The target is a phage tail protein from Roseobacteraceae.

Target sequence: MPETLITDTGERLLALATGSGAQVEITHIAIGDANGLAYDPSYDQTALVNEIARAPIELQSQVDANSWRVKVSFPATMQQAYVREIGAYDVDGNLVTIWAGLDVEPRQVGVVDYLIDHVLGFSRTAEGLLIVSAPDDETENFRMATTRMLAELAHQQFLQSEAIRAGLSAF

Starting antibody Fv: VH: QVQLQQSGAELARPGASVKLSCKATGYTFTDHSIQWVKQRPGQGMEWIGAINPNNGNPRYTQKFKGKATLTADKSSSTAFMQLRSLASEDSAVYYCARLDILQPPPLLDYWGQGTTLTVSS VL: QAVVTQESALTTSPGETVTLTCRSSTGAVRTGHQANWVQEKPDHLFTGLIGGTSNRAPGVPARFSGSLIGDKAALTITGAQTEDEAIYFCALTYQGHLVFGGGTKLTVL

Backbone model:
Amino acid sequence: MPETLITDTGERLLALATGSGAQVEITHIAIGDANGLAYDPSYDQTALVNEIARAPIELQSQVDANSWRVKVSFPATMQQAYVREIGAYDVDGNLVTIWAGLDVEPRQVGVVDYLIDHVLGFSRTAEGLLIVSAPDDETENFRMATTRMLAELAHQQFLQSEAIRAGLSAF
Amino acid sequence: QVQLQQSGAELARPGASVKLSCKATGYTFTDHSIQWVKQRPGQGMEWIGAINPNNGNPRYTQKFKGKATLTADKSSSTAFMQLRSLASEDSAVYYCARLDILQPPPLLDYWGQGTTLTVSS
Amino acid sequence: QAVVTQESALTTSPGETVTLTCRSSTGAVRTGHQANWVQEKPDHLFTGLIGGTSNRAPGVPARFSGSLIGDKAALTITGAQTEDEAIYFCALTYQGHLVFGGGTKLTVL
């Protein structure tokens, strides 16, 4: 399982936000190749081992009070590499979270467009202290609304069937 | 034909510095990292560090921080290792090796012929 | 610091199967350690054989295979040949660094 952690810098930023009423603003996802040598991330890490690209988060959807689904893409025209580490950066360029691990299977970039679709989860103590600064994921929101609409239609169809059955039974 | 051609033998005095080279041919230099290894008789092999030629970003074992400096020149497809403050324990054969990082598990496949460094008082 | 341990020497005969092992001081060797096997022949001739535990380098004979056996990485030579007489090093990855074993001298008589 890949391991995600909040860095010491990320924890310090959350603590400052608690005291000031500010929020930690996540804006970018960076990918790195770790120079080909896998590692488990450390809390005192302030950068990726070898960052190969960084991009603003394109879309976000808040999943619950402490987690966001984020989407960011890297174009097929970038230099070929295998991604072994991913970091989330705030507006000021601080590394807040890092995802890496000895057992992480590297993902290829620079051949086809590479879409990161990832859930950033934080502890309950981060509730209200962190935001992801990106446009709403309208496709995800539409998917969820459509799913609810289909469930409601199925429920209404069930109620109509029960009403017919109950009506036949009264006669 | 991937080849790593290292510079010739070096003889140095204690306290001096030396710069060893590793010229890569037969592949795109910026696509793979270069590893540096020290071998002393009876001591086996020690990893010194690595450099990614694409961004020139080096990594070192703690033992070699401050001792070794890794650089790469894209235009000549050559990696370099500078060793400073030479002492007798720095006498060794030094190798460069390619780590193929465009494989999902990376592959330490091609090695240079080694450069012998002798530090004599 | 992690220590990688190999047999100091092994002897085999042509046609026999021999297995070299690579142990980690930190515990079981796993795929994340990205075990590499390198052959050293006389006059400092180094050739990469195996990377990522089991991926054979191009041009390496099929008799060389890599695996995990128990808590160790292993290099197996199936049908050893006289030209396989060499020193074999393993390297494991720890926190983005490589650590080499002491090497195994393989003698083929």

Every structure and binding outcome here is a computational prediction, not an assay result.

The first mutant is H:Pro104→Glu (H: and L: mark the antibody's heavy and light chains, target residues have no prefix, and each chain is numbered sequentially). The proline, in CDR-H3, rests against Tyr82 on a target strand. Predicted affinity is flagged sharply up, and this mutant becomes the current lead. Glutamate keeps the Tyr82 contact, reaches target Pro106 and forms a salt bridge with Arg84. That charge pairing probably outweighs the loss of two hydrogen bonds, H:Asn54 to Gln79 and the H:Gln103 backbone to Arg84.

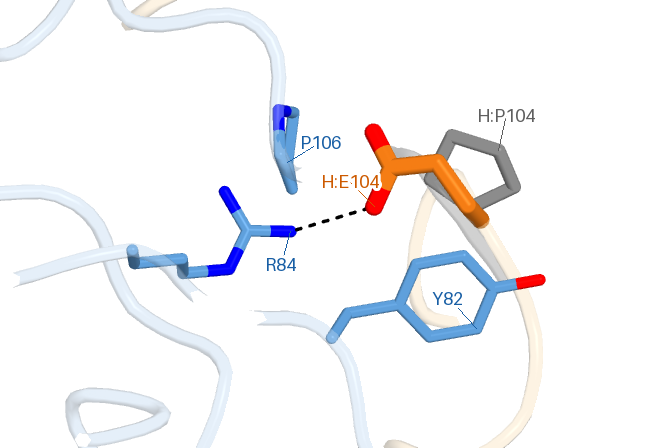
H:Pro104→Glu, with the old side chain gray, the new one orange, and target Tyr82, Arg84 and Pro106 blue. Here and below, any dashes link polar atoms that lie close in one sampled model; the text goes by what most predictions agree on, which may be fewer bonds.

Next is H:Asn55→Val/H:Leu102→Ile/L:Gln34→Phe. H:Asn55 in CDR-H2 hydrogen-bonds to Asn50, H:Leu102 in CDR-H3 lies against Gln80, and L:Gln34 in CDR-L1 bonds to the backbone of Gly36 and Ala38. Versus the current lead, this mutant is predicted to be much the weaker binder. No reliable bound arrangement emerges. Valine and phenylalanine cannot make the amides' hydrogen bonds, a plausible cause, although no mutation is isolated.

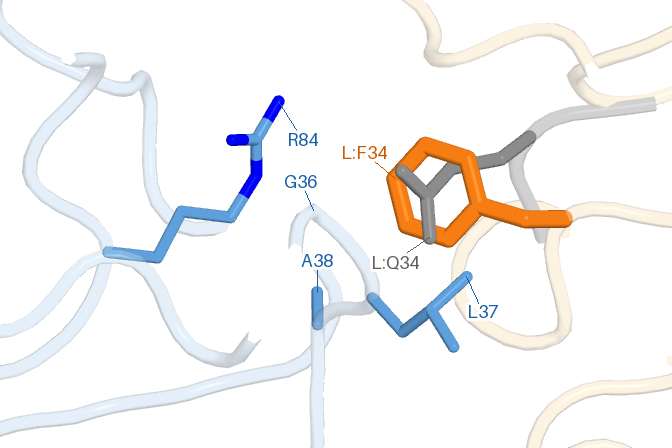
L:Gln34→Phe beside target Gly36, Leu37, Ala38 and Arg84.

H:Arg59→Lys/L:Gly96→Asn/L:Leu98→Ala changes a CDR-H2 arginine touching Val49 and two CDR-L3 residues: a glycine bonded backbone to backbone with Ala38, and a leucine against Leu37. The takeaway is that predicted binding deteriorates severely. The complex is too uncertain to assign contacts. Alanine may leave Leu37 poorly covered, or asparagine may distort the loop where glycine fits.

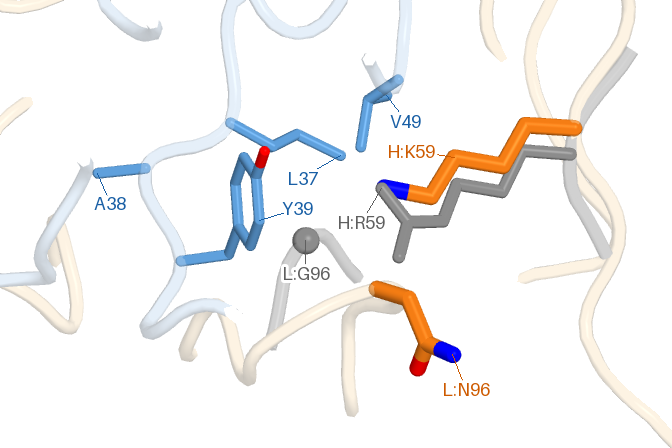
H:Arg59→Lys/L:Gly96→Asn with target Leu37, Ala38, Tyr39 and Val49.

In H:Asn57→Lys/L:Gly32→Leu/L:Gln95→Phe, the original CDR-H2 asparagine has no steady partner, and the CDR-L1 glycine grazes target Ala38, Leu102 and Asp103. The CDR-L3 glutamine lies against Asp40 and bonds to its backbone. Binding-wise, the mutant is predicted to be heavily impaired. Leucine settles against target Ala38 and Leu102, but lysine only brushes Leu48 and Val49, and phenylalanine merely skims Ala38 through Asp40. Losing the Asp40 bond, along with a salt bridge from L:Arg30 to Asp103, probably costs more than the new packing returns.

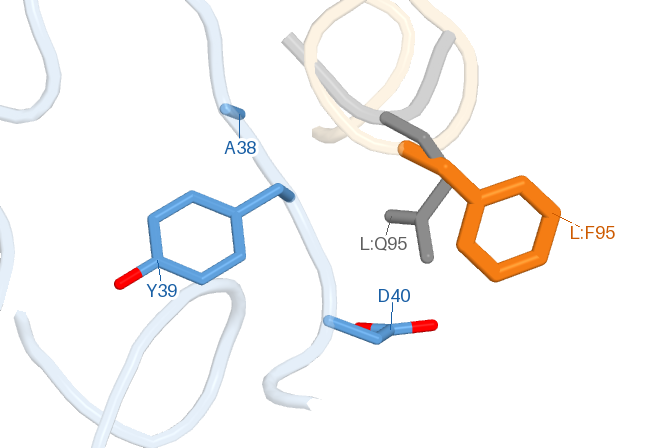
L:Gln95→Phe near target Ala38, Tyr39 and Asp40.

H:Leu102→Lys/H:Gln103→Arg replaces CDR-H3 neighbours, the leucine against Gln80 and a glutamine just within reach of Tyr82. Predicted affinity is flagged roughly flat, so the current lead stays. Lysine keeps the Gln80 contact and adds a hydrogen bond to its backbone, while arginine remains marginal. The new bond may only repay the cost of taking a charged group partly out of water.

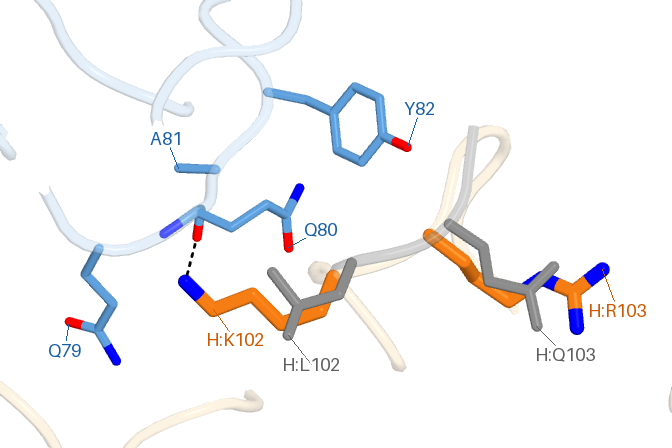
H:Leu102→Lys/H:Gln103→Arg alongside target Gln79, Gln80, Ala81 and Tyr82.

H:His32→Gln/H:Leu102→Lys/L:Thr93→Gln again replaces the leucine at Gln80, now with a CDR-H1 histidine lacking steady contacts and a CDR-L3 threonine touching Leu37. Against the current lead, this is the stronger predicted binder, and all three mutations carry forward. Lysine again bonds to the Gln80 backbone, and H:Gln32 has no steady partner. L:Gln93 retains Leu37 and bonds to the Ala38 backbone, while L:Gly96 loses its own bond there. Since lysine brings no clear gain in the previous pairing, L:Gln93 is a likely contributor, though it is not tested alone.

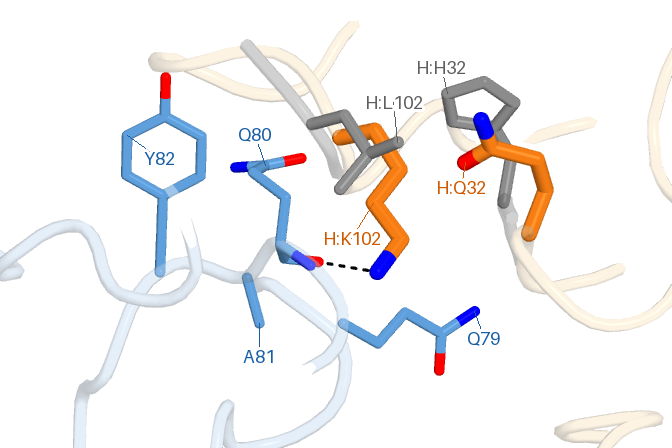
H:Leu102→Lys/H:His32→Gln with target Gln79, Gln80, Ala81 and Tyr82.

H:Ile101→Val/H:Lys102→Ile/L:Leu98→Arg alters the CDR-H3 isoleucine covering Asn35 and Gly36, the lysine bonded to Gln80, and the leucine against Leu37. The upshot is that modelled binding deteriorates greatly. The antibody finds no dependable placement. A charge beside hydrophobic Leu37 is a plausible culprit, but trimming H:Ile101 and removing the lysine's hydrogen bond could also contribute.

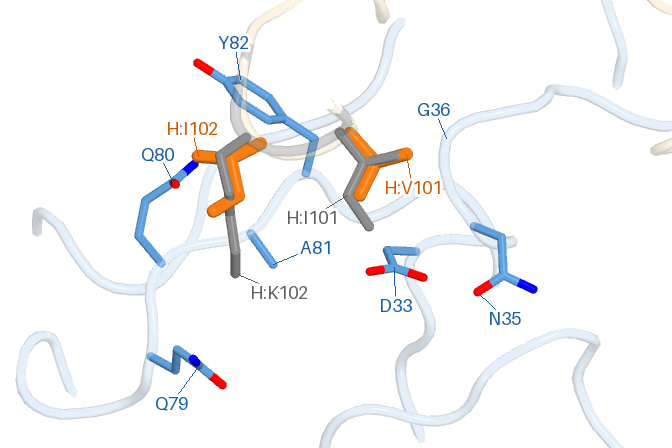
H:Ile101→Val/H:Lys102→Ile laid onto the current lead's pose, near target Asn35, Gly36, Gln79 and Gln80.

H:Asp31→Ser/H:Pro106→Val replaces a CDR-H1 aspartate hydrogen-bonded to Gln79 and a CDR-H3 proline resting on Gly36. In binding terms, the mutant is predicted to be essentially unchanged, and it is not kept. Valine preserves the Gly36 contact, serine has no steady partner, and H:Asn52 loses a bond to Asn50. Those two hydrogen bonds appear dispensable, and another small nonpolar residue seems able to stand in for the proline.

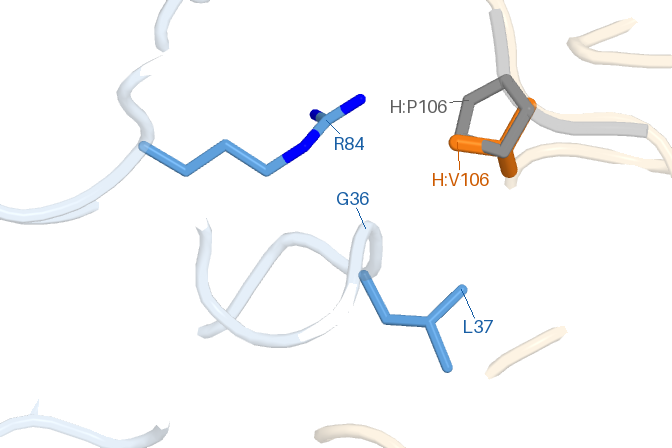
H:Pro106→Val beside target Gly36, Leu37 and Arg84.

Next comes H:Gln103→Gly/H:Glu104→Gly/L:Gly32→Leu. The glutamate pairs with Arg84 and touches target Tyr82 and Pro106, whereas H:Gln103 and L:Gly32 only graze target Tyr82 and Leu102, respectively. Computed affinity is flagged far down. There is no trustworthy complex to inspect. Consecutive glycines remove the salt-bridging side chain and probably loosen CDR-H3, while the leucine's share is unresolved.

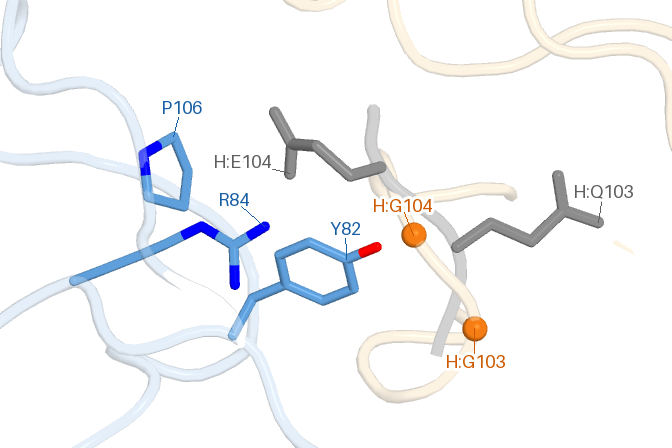
H:Glu104→Gly/H:Gln103→Gly with target Tyr82, Arg84 and Pro106.

H:Asn57→Ile/L:Gly32→Asp changes the asparagine with no steady contact and the glycine grazing target Leu102. Versus the current lead, the mutant is expected to bind more strongly, and both mutations carry forward. Aspartate sits against target Leu102, while isoleucine has no steady partner. Hydrogen bonds appear from H:Asn54 to Asn50, H:Asn55 to the Val49 backbone, and H:Lys102 to Gln79, as those from H:Asp31 to Gln79 and H:Asn52 to Asn50 disappear. The benefit may come from neighbouring residues resettling, since the mutated residues' own contacts explain little.

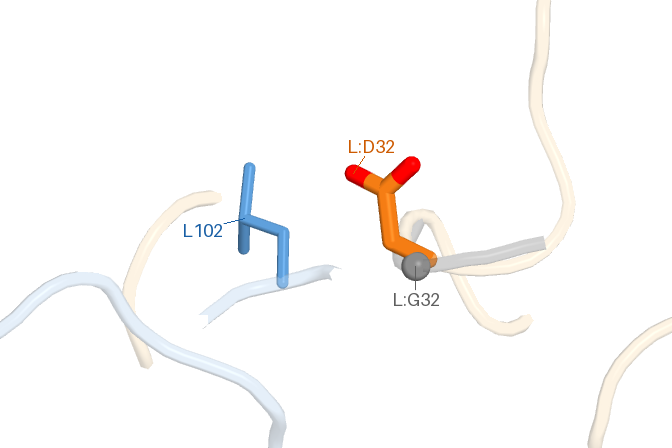
L:Gly32→Asp next to target Leu102.

L:Gln34→Thr/L:Leu98→Tyr replaces two residues touching Leu37, of which the glutamine also bonds to the Gly36 and Ala38 backbone. The takeaway here is a steep deterioration in predicted binding. Tyrosine still meets Leu37, but threonine makes no steady contact, and L:Asp32 leaves target Leu102. Threonine is probably too short to reach the target backbone, although tyrosine's bulk may also matter.

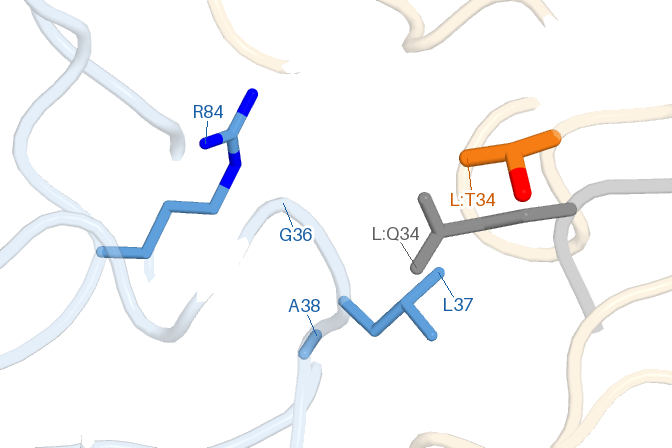
L:Gln34→Thr near target Gly36, Leu37, Ala38 and Arg84.

H:Glu104→Met/L:Gln93→Ile exchanges the glutamate paired with Arg84 and the glutamine bonded to the Ala38 backbone. Binding-wise, the modelled mutant is severely impaired. Methionine keeps target Tyr82 and Pro106, and isoleucine keeps Leu37, but both polar interactions vanish. L:Gln34 also loses its hold on Gly36 through Ala38. Nonpolar packing apparently cannot replace this network, even with the bond from L:Gly96 to Ala38 restored.

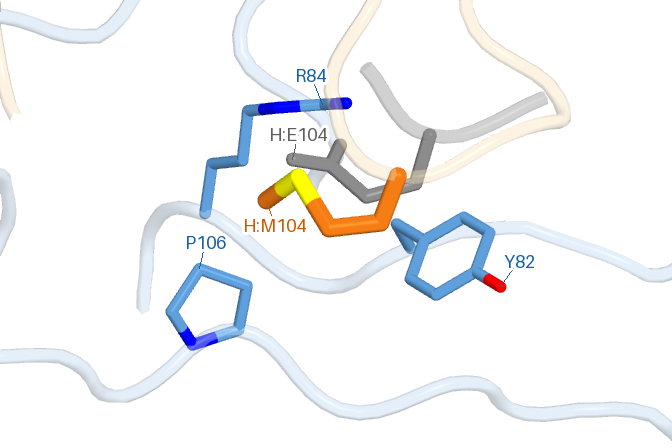
H:Glu104→Met among target Tyr82, Arg84 and Pro106.

In H:Ile101→His/H:Lys102→Ser/L:Gln95→Ile, the outgoing isoleucine covers Asn35 and Gly36, and the lysine bonds to Gln79 and Gln80. The glutamine touches Tyr39 and bonds to both the side chain and backbone of Asp40. Predicted affinity is flagged sharply down. The antibody shifts: histidine bonds to Asp33, serine touches Gln80, and L:Ile95 meets Leu37 and Tyr39. CDR-H2 loses its bonds to Asn35, Val49 and Asn50. New bonds elsewhere, to Glu51 and Gln79, seem insufficient to replace the disrupted set.

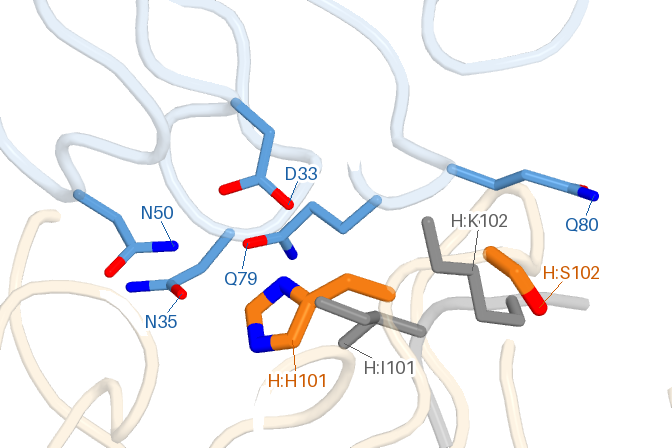
H:Ile101→His/H:Lys102→Ser, with the current lead laid onto the mutant's pose, near target Asp33, Asn35, Asn50, Gln79 and Gln80.

H:Leu99→Gln/H:Glu104→Leu changes a CDR-H3 leucine against Leu37 and the glutamate contacting target Tyr82, Arg84 and Pro106. Relative to the current lead, this is predicted to be a far weaker binder. Its position on the target is unresolved. Both mutations plausibly mismatch their surroundings, putting a polar amide beside Leu37 and an uncharged side chain beside Arg84.

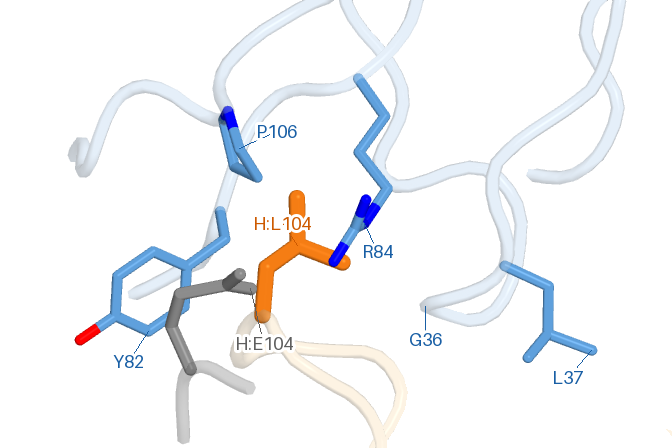
H:Glu104→Leu laid onto the current lead's pose, with target Gly36, Leu37, Tyr82, Arg84 and Pro106.

The best design overall carries H:His32→Gln/H:Asn57→Ile/H:Leu102→Lys/H:Pro104→Glu/L:Gly32→Asp/L:Thr93→Gln. Its interface is confidently modelled, and its predicted binding is far better than the starting antibody's.

Final sequence: VH: QVQLQQSGAELARPGASVKLSCKATGYTFTDQSIQWVKQRPGQGMEWIGAINPNNGIPRYTQKFKGKATLTADKSSSTAFMQLRSLASEDSAVYYCARLDIKQEPPLLDYWGQGTTLTVSS VL: QAVVTQESALTTSPGETVTLTCRSSTGAVRTDHQANWVQEKPDHLFTGLIGGTSNRAPGVPARFSGSLIGDKAALTITGAQTEDEAIYFCALQYQGHLVFGGGTKLTVL

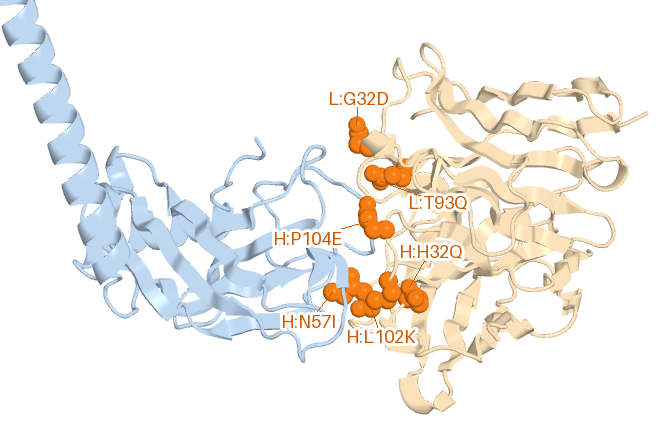
The whole final complex, with the target pale blue, the binder pale orange, and side chains that differ from the start as orange spheres.

The predictions most clearly favor glutamate at H:104, lying against target Tyr82 and Pro106 while pairing with Arg84. It is the only mutation tested alone, so the other preferences are inferred from combinations.

Along the target loop from Asn35 to Asp40, they favor glutamines at L:34, L:93 and L:95, long and polar enough to bond to the backbone. Nonpolar side chains complete the grip, with H:Leu99 and L:Leu98 against Leu37, H:Ile101 over Asn35 and Gly36, and proline or valine at H:106. Asparagines at H:52, H:54 and H:55 supply hydrogen bonds to Asn35, Val49 and Asn50. Lysine at H:102 suits Gln79 and Gln80 without a demonstrated benefit of its own, and L:Asp32 and H:Ile57 are favored as a pair.

The predictions argue against removing the charge opposite Arg84, exchanging hydrogen-bonding amides for hydrophobic or shorter side chains, and making the leucines around Leu37 small, polar or charged.